Q: A cysteine in a loop lies at the heart of this site, with arginines, tryptophans and leucines around it. The target is RNA 2',3'-cyclic phosphodiesterase from Acidithiobacillus, possibly just one domain, and the binder is a helical minibinder of 66 residues.

Target: MAESHFFFAAWPPADVLSSLRQRLANLGRLDWPPGSRCELPMRWHLTLHYLGTADPKPLQSRLDGCWPGPLPITVTFDRIGAFHGGRVLWIGAPEAPTALQQWRQGWLAGDSAKAGPFVPHVTVLRAPRPRPWVERAVAPLHWTLGELTLVASSGGHYTVLHRWQTGSG

Starting binder: SEIELYEKFVDKANENGEIKILAFIFFGDPDNEEHFRKLYKLFKKYLPEEKISYKEFKKDFKKLFQ

Predicted starting complex, target first:
């Protein structure tokens, strides 16, 4: 098996996915350099916390022991921005709601001081090299998170290893 | 599976610089016939051994939006 990377994520339900696509409609009109890659809409997700390559079982067991968690939480997406000098284009929020920030702090286990500010975002396009991007406002989109997943990424594929949701046993 | 076939096609299109038509499809109107016709031509170009009609292609490819 190729090396796996693990993270906590939320996945857009169909109505949210459609709304995200609507806010992104003008991106198709821009000129993108060769080597740019559109992310498949079925793979769009909100990463809540990246875990790295270490075995996620201890974190999964801890979360099982304290669920139900803080959901539902509403995140409001209102801008198209970029990371890494424009190489990673996303639709996102200005900041995480307090409940989401507090939940994430509980999982960082003291590593929060090493992470930059948390910007909730859904990556939609990658460019092959830095390309400056000026953030653009979009009509606000409210996404109420009703589930949390533990995801393994390996060989370009995502596997949901576990799911926590409002009302799940 | 049918989804894996279309994922393979999109990967191949990305690798060959077809970003413009993919962006129109992924970020634009999911029912734009002109864009889907152009995308189908690329599908036949990159996967010429697949014997899939345009109607079947459009229906199945849209599963990547869901």
């Amino acid at each position: 098996m190729a090396e796996s990377h693990f993270f906590f994520a939320a996945w857009p339900p169909a109505d949210v996915l459609s709304s995200l696509r609507q806010r992104l409609a003008n991106l198709g009109r821009l000129d993108w350099p060769p080597g740019s890659r559109c992310e498949l809409p079925m793979r769009w997700h909100l990463t809540l916390h990246y875990l790295g390559t270490a075995d996620p079982k201890p974190l999964q067991s801890r979360l099982d022991g304290c669920w139900p968690g803080p959901l539902p939480i509403t995140v409001t997406f209102d801008r198209i921005g970029a990371f890494h000098g424009g190489r990673v284009l996303w639709i996102g929020a200005p900041e995480a709601p307090t409940a989401l920030q507090q939940w994430r702090q509980g999982w960082l286990a003291g590593d929060s001081a090493k992470a930059g500010p948390f910007v909730p975002h859904v990556t939609v396009l990658r460019a092959p090299r830095p390309r400056p991007w000026v953030e653009r406002a979009v009509a606000p989109l409210h996404w109420t998170l009703g589930e949390l997943t533990l995801v393994a990424s390996s060989g370009g594929h995502y596997t949901v290893l576990h799911r926590w949701q409002t009302g799940s046993g | 599976s049918e989804i894996e076939l279309y994922e393979k096609f999109v990967d191949k299109a990305n690798e060959n610089g077809e970003i413009k038509i993919l962006a129109f499809i992924f970020f634009g109107d999911p029912d734009n016939e002109e864009h889907f016709r152009k995308l189908y031509k690329l599908f036949k170009k990159y996967l010429p051994e697949e014997k899939i009609s345009y109607k079947e292609f459009k229906k199945d490819f849209k599963k990547l939006f869901q």

What kind of evidence is there?

A: All structures and changes in binding here come from computation, not measurement. Each design substitutes residues in the incumbent, the best binder so far, and is compared with it.

Q: The binder's K20, in helix 2, only grazes the target's D31. What is the predicted verdict on K20E: a help, a hindrance or neither?

A: Neither, really, so the incumbent stays. The glutamate makes no lasting target contact, and the lysine probably contributes too little in this design for charge reversal to matter.

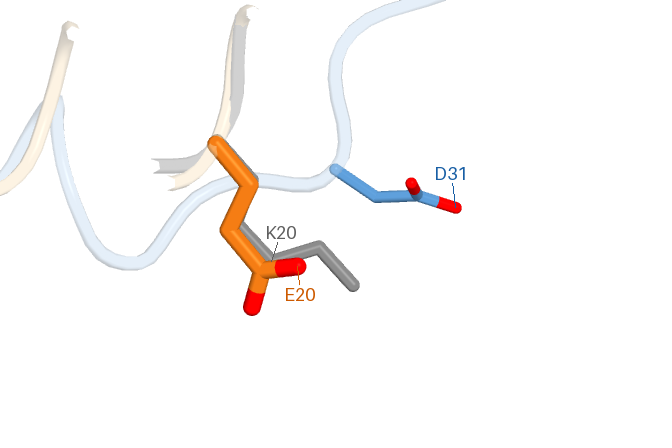
K20E near the target's D31, with the old side chain gray, the new one orange and target residues blue. Dashes in these pictures mark polar contacts in a single prediction; the discussion ignores those that don't recur across predictions.

Q: In helix 1, the binder's N14 rests on the target's R37 and hydrogen-bonds to the backbone of its C38. Binder L22 also lies against that cysteine. Is N14M/L22G expected to improve binding, or is it a liability?

A: It's a serious predicted liability. Methionine meets both target residues but cannot make the hydrogen bond, while glycine hardly reaches the target and may loosen helix 2. Either could be responsible.

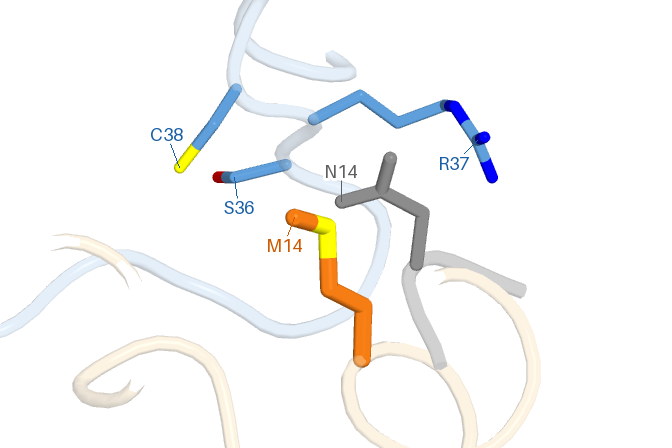
N14M beside the target's S36, R37 and C38.

Q: The binder's F24, in helix 2, lies on the target's G28 and R29. Would F24Y help or hurt the modelled interaction?

A: Neither, and it is not kept. Tyrosine stays on the target's G28 but leaves R29, which suggests that the ring's contact with that arginine is worth little.

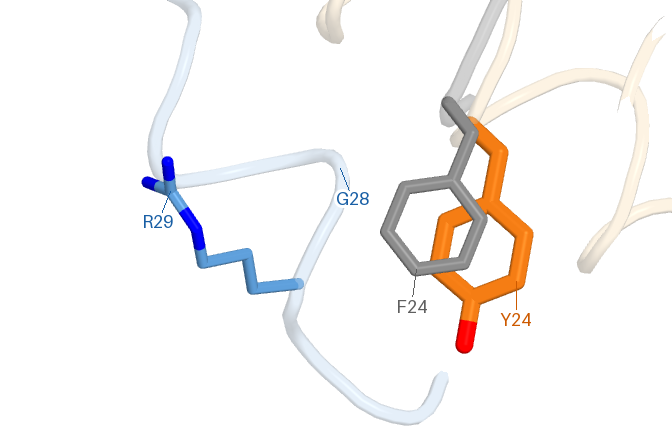
F24Y beside the target's G28 and R29.

Q: Binder L22 touches target C38. In helix 4, binder L64 nestles against target L40 and M42, with a backbone-to-backbone hydrogen bond to the latter. Briefly: L22M/L64Y and predicted binding?

A: Impairs it greatly. Both new residues only brush the target, and the backbone bond goes, although binder F65 picks up target L40 and M42. Tyrosine may be too bulky there, but the two effects cannot be separated.

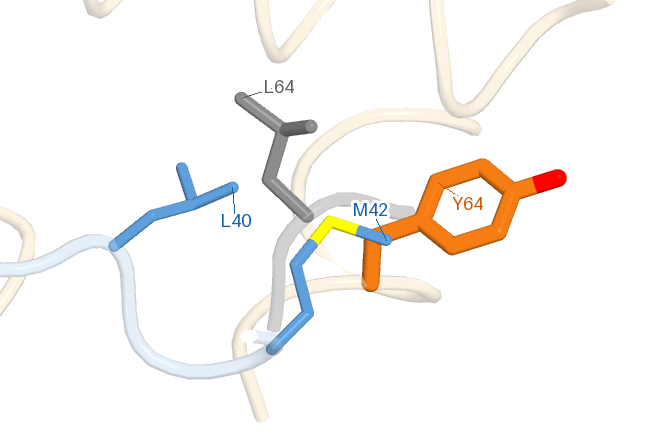
L64Y with the target's L40 and M42.

Q: N14I/L64R replaces the binder residues that hydrogen-bond to target C38 and M42. If I drop it from the panel, do I miss a better predicted binder?

A: No, drop it; computed binding falls steeply. Isoleucine keeps only the contact with target R37, and arginine scarcely meets M42. Binder I3 and E7 also lose their hold, including a salt bridge to target R43. A charge may suit that hydrophobic patch poorly, though neither substitution is isolated.

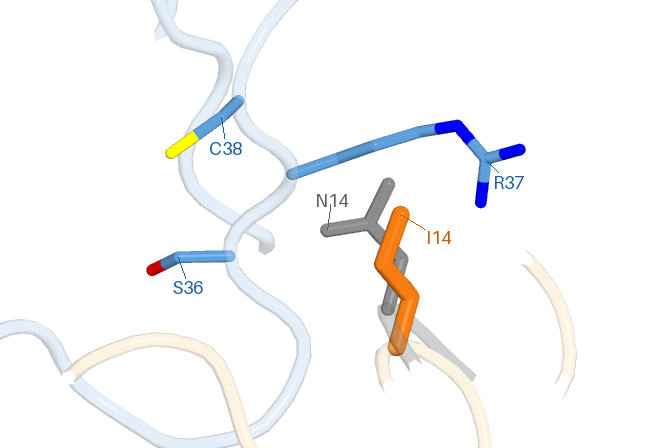
N14I beside the target's S36, R37 and C38.

Q: The binder's I25, in helix 2, hydrogen-bonds through its backbone to target R21. Is I25Y predicted to be a help, a hindrance or neither?

A: A hindrance. The bond survives, and binder D11 even gains a salt bridge with target R43, so the contacts don't explain the decline.

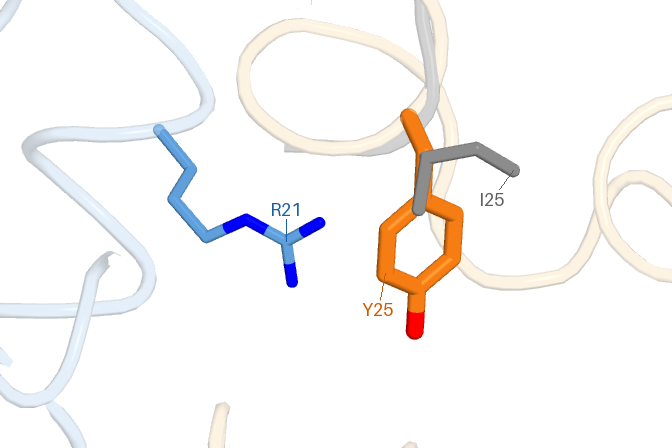
I25Y near the target's R21.

Q: Binder E2, in helix 1, has no consistent target contact, while F65, in helix 4, leans on target R21 and P41. Does E2D/F65M improve modelled binding, or is it a liability?

A: It improves modelled binding and becomes the incumbent. D2 stays off the target, and M65 keeps the proline contact. Binder N14 and F27 lose their hydrogen bonds to target C38 and A25, so the gain has no obvious source. Flexible methionine may fit better, but it is not tried alone.

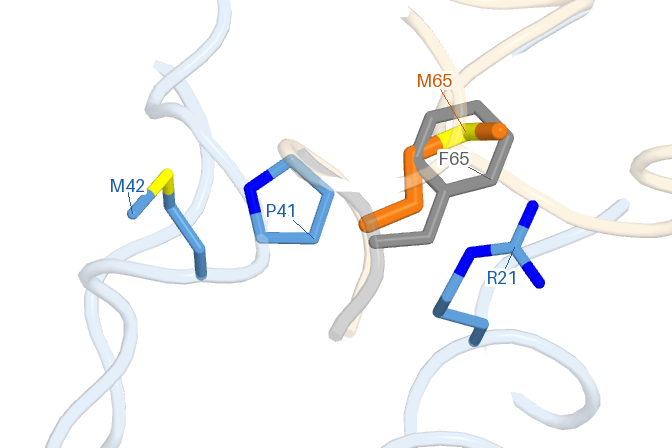
F65M with the target's R21, P41 and M42.

Q: Binder V10 touches target L40. Binder F26 covers target C38, L40 and P41, and its backbone hydrogen-bonds to R21. Would V10F/F26Q be expected to help or hurt?

A: Hurt, severely, and the binder can no longer be placed on the target with confidence. Glutamine may leave a hydrophobic surface poorly covered, or the new ring at position 10 may crowd it.

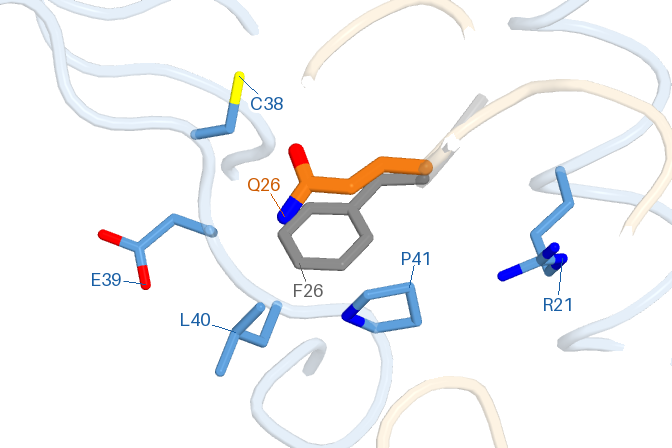
F26Q and the target's R21, C38, E39, L40 and P41.

Q: Binder F24 still lies across target G28 and R29. Briefly: F24A and predicted binding?

A: Improves it, and this is the new incumbent. Alanine barely reaches the target's G28. Since tyrosine is neutral, a ring seems unnecessary here, and a small, helix-favoring residue may let helix 2 settle more comfortably.

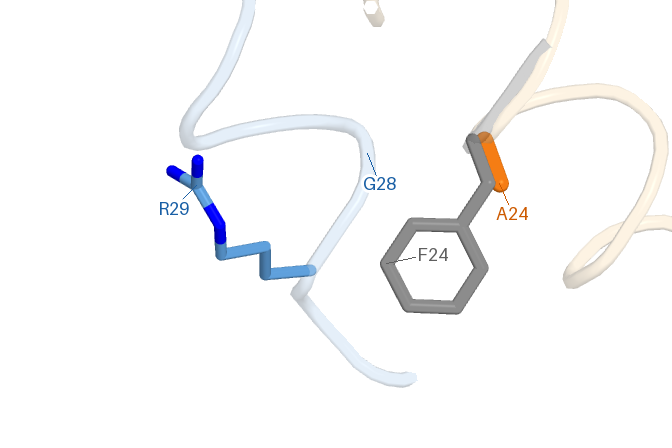
F24A beside the target's G28 and R29.

Q: Binder L64 retains its packing on target L40 and M42 and its backbone bond. Would leaving out L64A mean missing a better predicted binder?

A: No; predicted binding declines. Alanine only skims both residues, the backbone bond disappears, and binder V10 comes off target L40. Gains around target C38 and E39 don't compensate. Alanine is probably too short to fill the patch.

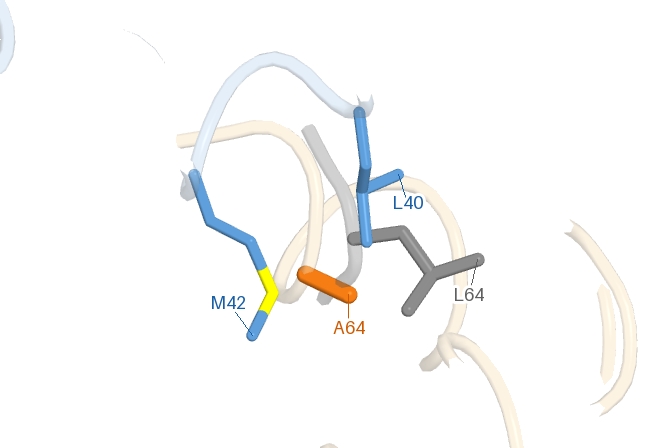
L64A with the target's L40 and M42.

Q: L64F puts a ring in place of that same leucine against target L40 and M42. What is the computed verdict: help, hindrance or neither?

A: A major hindrance. Phenylalanine touches both, and binder F26 adds target E39, but the backbone bond is missing, as with every replacement here. Leucine's shape probably lets the side chain pack while the backbones stay close enough to pair.

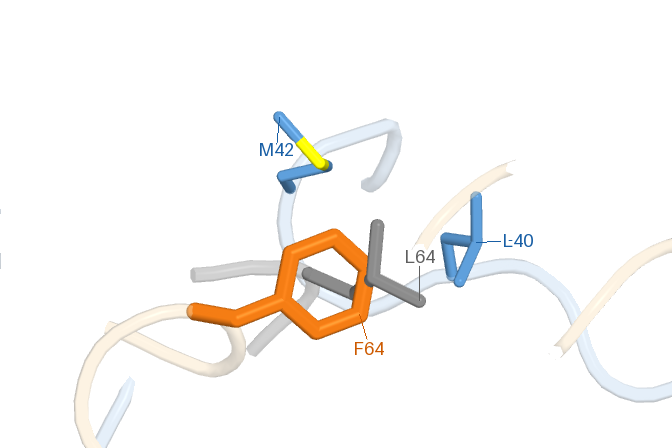
L64F with the target's L40 and M42.

Q: In this incumbent, binder K20 forms a salt bridge with target D31. Binder M65 rests on target P41 and hydrogen-bonds through its backbone to R21. Is K20E/M65D a predicted improvement or a liability?

A: A heavy liability in the prediction, despite some new contacts elsewhere. The salt bridge goes, and aspartate only grazes target L17, R21 and P41. K20E is neutral in the starting design, so I suspect the charge on that largely hydrophobic surface, but this time the lysine also has a bridge to lose.

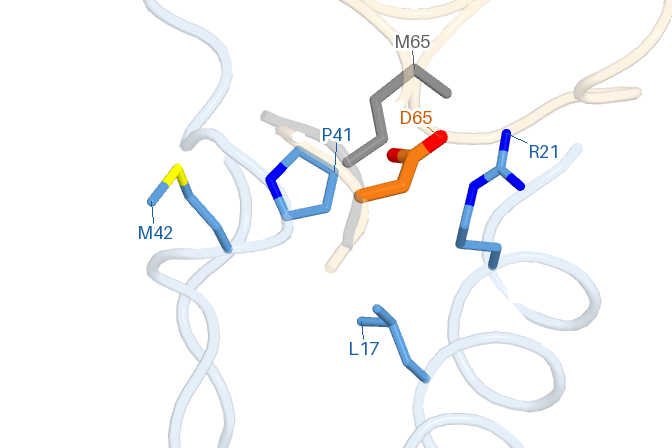
M65D among the target's L17, R21, P41 and M42.

Q: Binder F27, in helix 2, reaches target L24, L27, G28, C38, W44, V124 and L125. Would F27I help or hurt the modelled interaction?

A: Hurt. Isoleucine keeps the target's helical residues L24, L27 and G28 but loses the rest. It seems too short for the depth of this hydrophobic pocket.

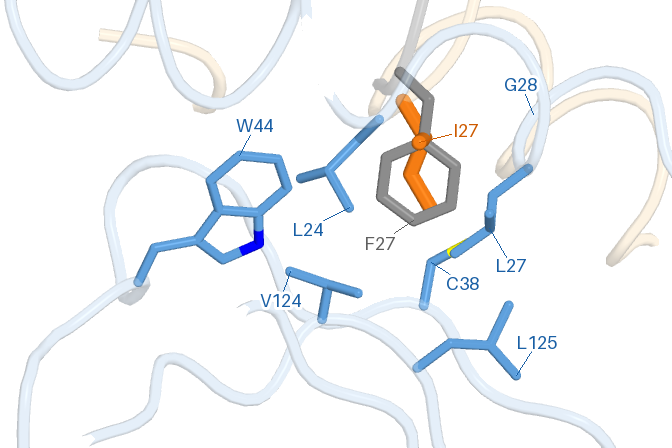
F27I with the target's L24, L27, G28, C38, W44, V124 and L125.

Q: Binder N14 now just lies against target R37, and the binder's own G28, in helix 2, brushes target R21. Briefly: N14Q/G28L and expected binding?

A: Improves it, so both substitutions enter the incumbent. Glutamine keeps target R37 and restores the hydrogen bond to the C38 backbone. Leucine settles on target A25, G28 and R29, and binder E7 gains target M42. The longer amide and the added hydrophobic surface are both plausible causes.

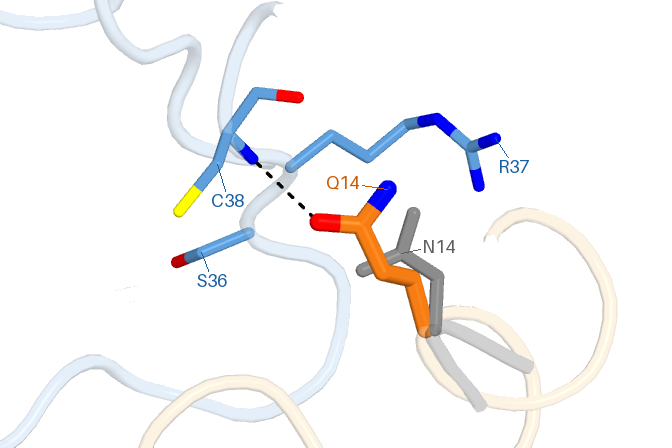
N14Q beside the target's S36, R37 and C38.

Q: Binder A23, in helix 2, lightly touches target L27, G28, W32 and C38, and terminal Q66 skims target L17 and M42. If I drop A23H/Q66W, do I lose a better predicted binder?

A: No; modelled binding is far weaker. Histidine presses on target W32, C38 and L125, tryptophan makes only glancing contacts, and binder E7 leaves target M42. A polar ring may sit badly in that snug hydrophobic space, though the tryptophan could contribute.

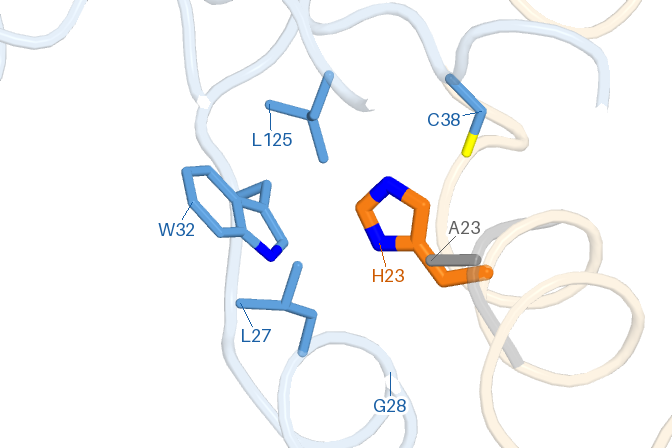
A23H among the target's L27, G28, W32, C38 and L125.

Q: Binder I19, in helix 2, sits against target W32, S36, R37 and C38. Is I19V computed to be a help, a hindrance or neither?

A: Neither, really, so isoleucine stays. Valine holds target W32 and S36 while giving up R37 and C38, and binder K20 gains packing on target D31. The contacts valine retains may be the ones that matter.

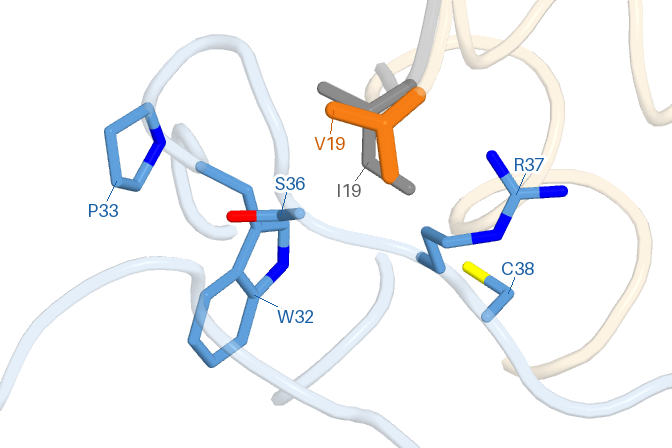
I19V with the target's W32, P33, S36, R37 and C38.

Q: Binder K20 bridges to target D31, and A23 still lightly touches the surface around target W32. Does K20V/A23M improve predicted binding, or is it a liability?

A: It's a liability. Valine loses steady contact with the target. Methionine packs against target L27, G28, W32, C38 and L125, but binder F27 loses target C38 and binder E7 loses target M42. As with histidine, extra bulk may displace neighbors, although the lost salt bridge could also explain it.

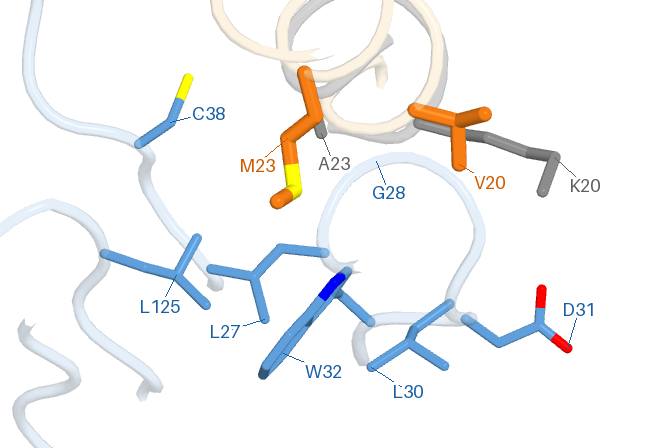
K20V/A23M with the target's L27, G28, L30, D31, W32, C38 and L125.

Q: Which design is best overall?

A: The one carrying E2D/N14Q/F24A/G28L/F65M. It is predicted to bind far better than the start, with a confidently modelled interface.

Final binder: SDIELYEKFVDKAQENGEIKILAAIFFLDPDNEEHFRKLYKLFKKYLPEEKISYKEFKKDFKKLMQ

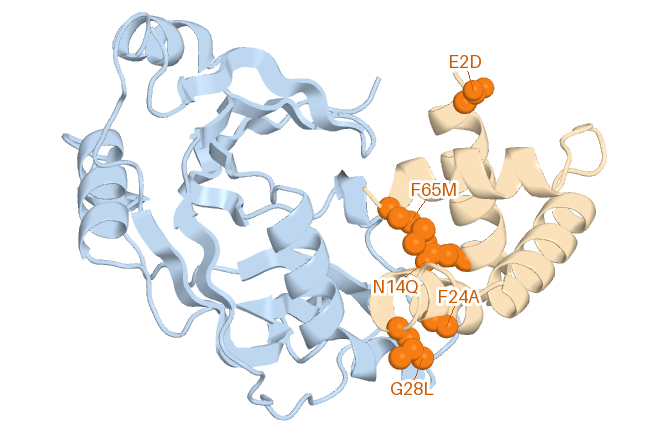
The final complex, with the target pale blue, the binder pale orange and side chains that differ from the start as orange spheres.

Q: What does this target want from a binder?

A: The predictions favor well-fitted hydrophobic anchors. The clearest are phenylalanine at binder position 27, reaching toward target W44 and V124, and leucine at 64, on target L40 and M42 with the backbones paired. They also favor alanine over a ring at 24 and isoleucine over tyrosine at 25, and accept isoleucine or valine at 19.

On evidence from paired substitutions only, they favor binder F26 over target C38, L40 and P41, methionine at 65 on that proline, leucine at 28 against the target's helix, and glutamine at 14 bonding to the target's C38 backbone. Lysine at 20 can pair with target D31, though its value is uncertain.

Avoid shortening binder F27 or replacing L64. With less certainty, avoid bulk at 23, glycine at 22, and polar or charged residues at 26 and 65. Fit appears to matter more than touching more of the target.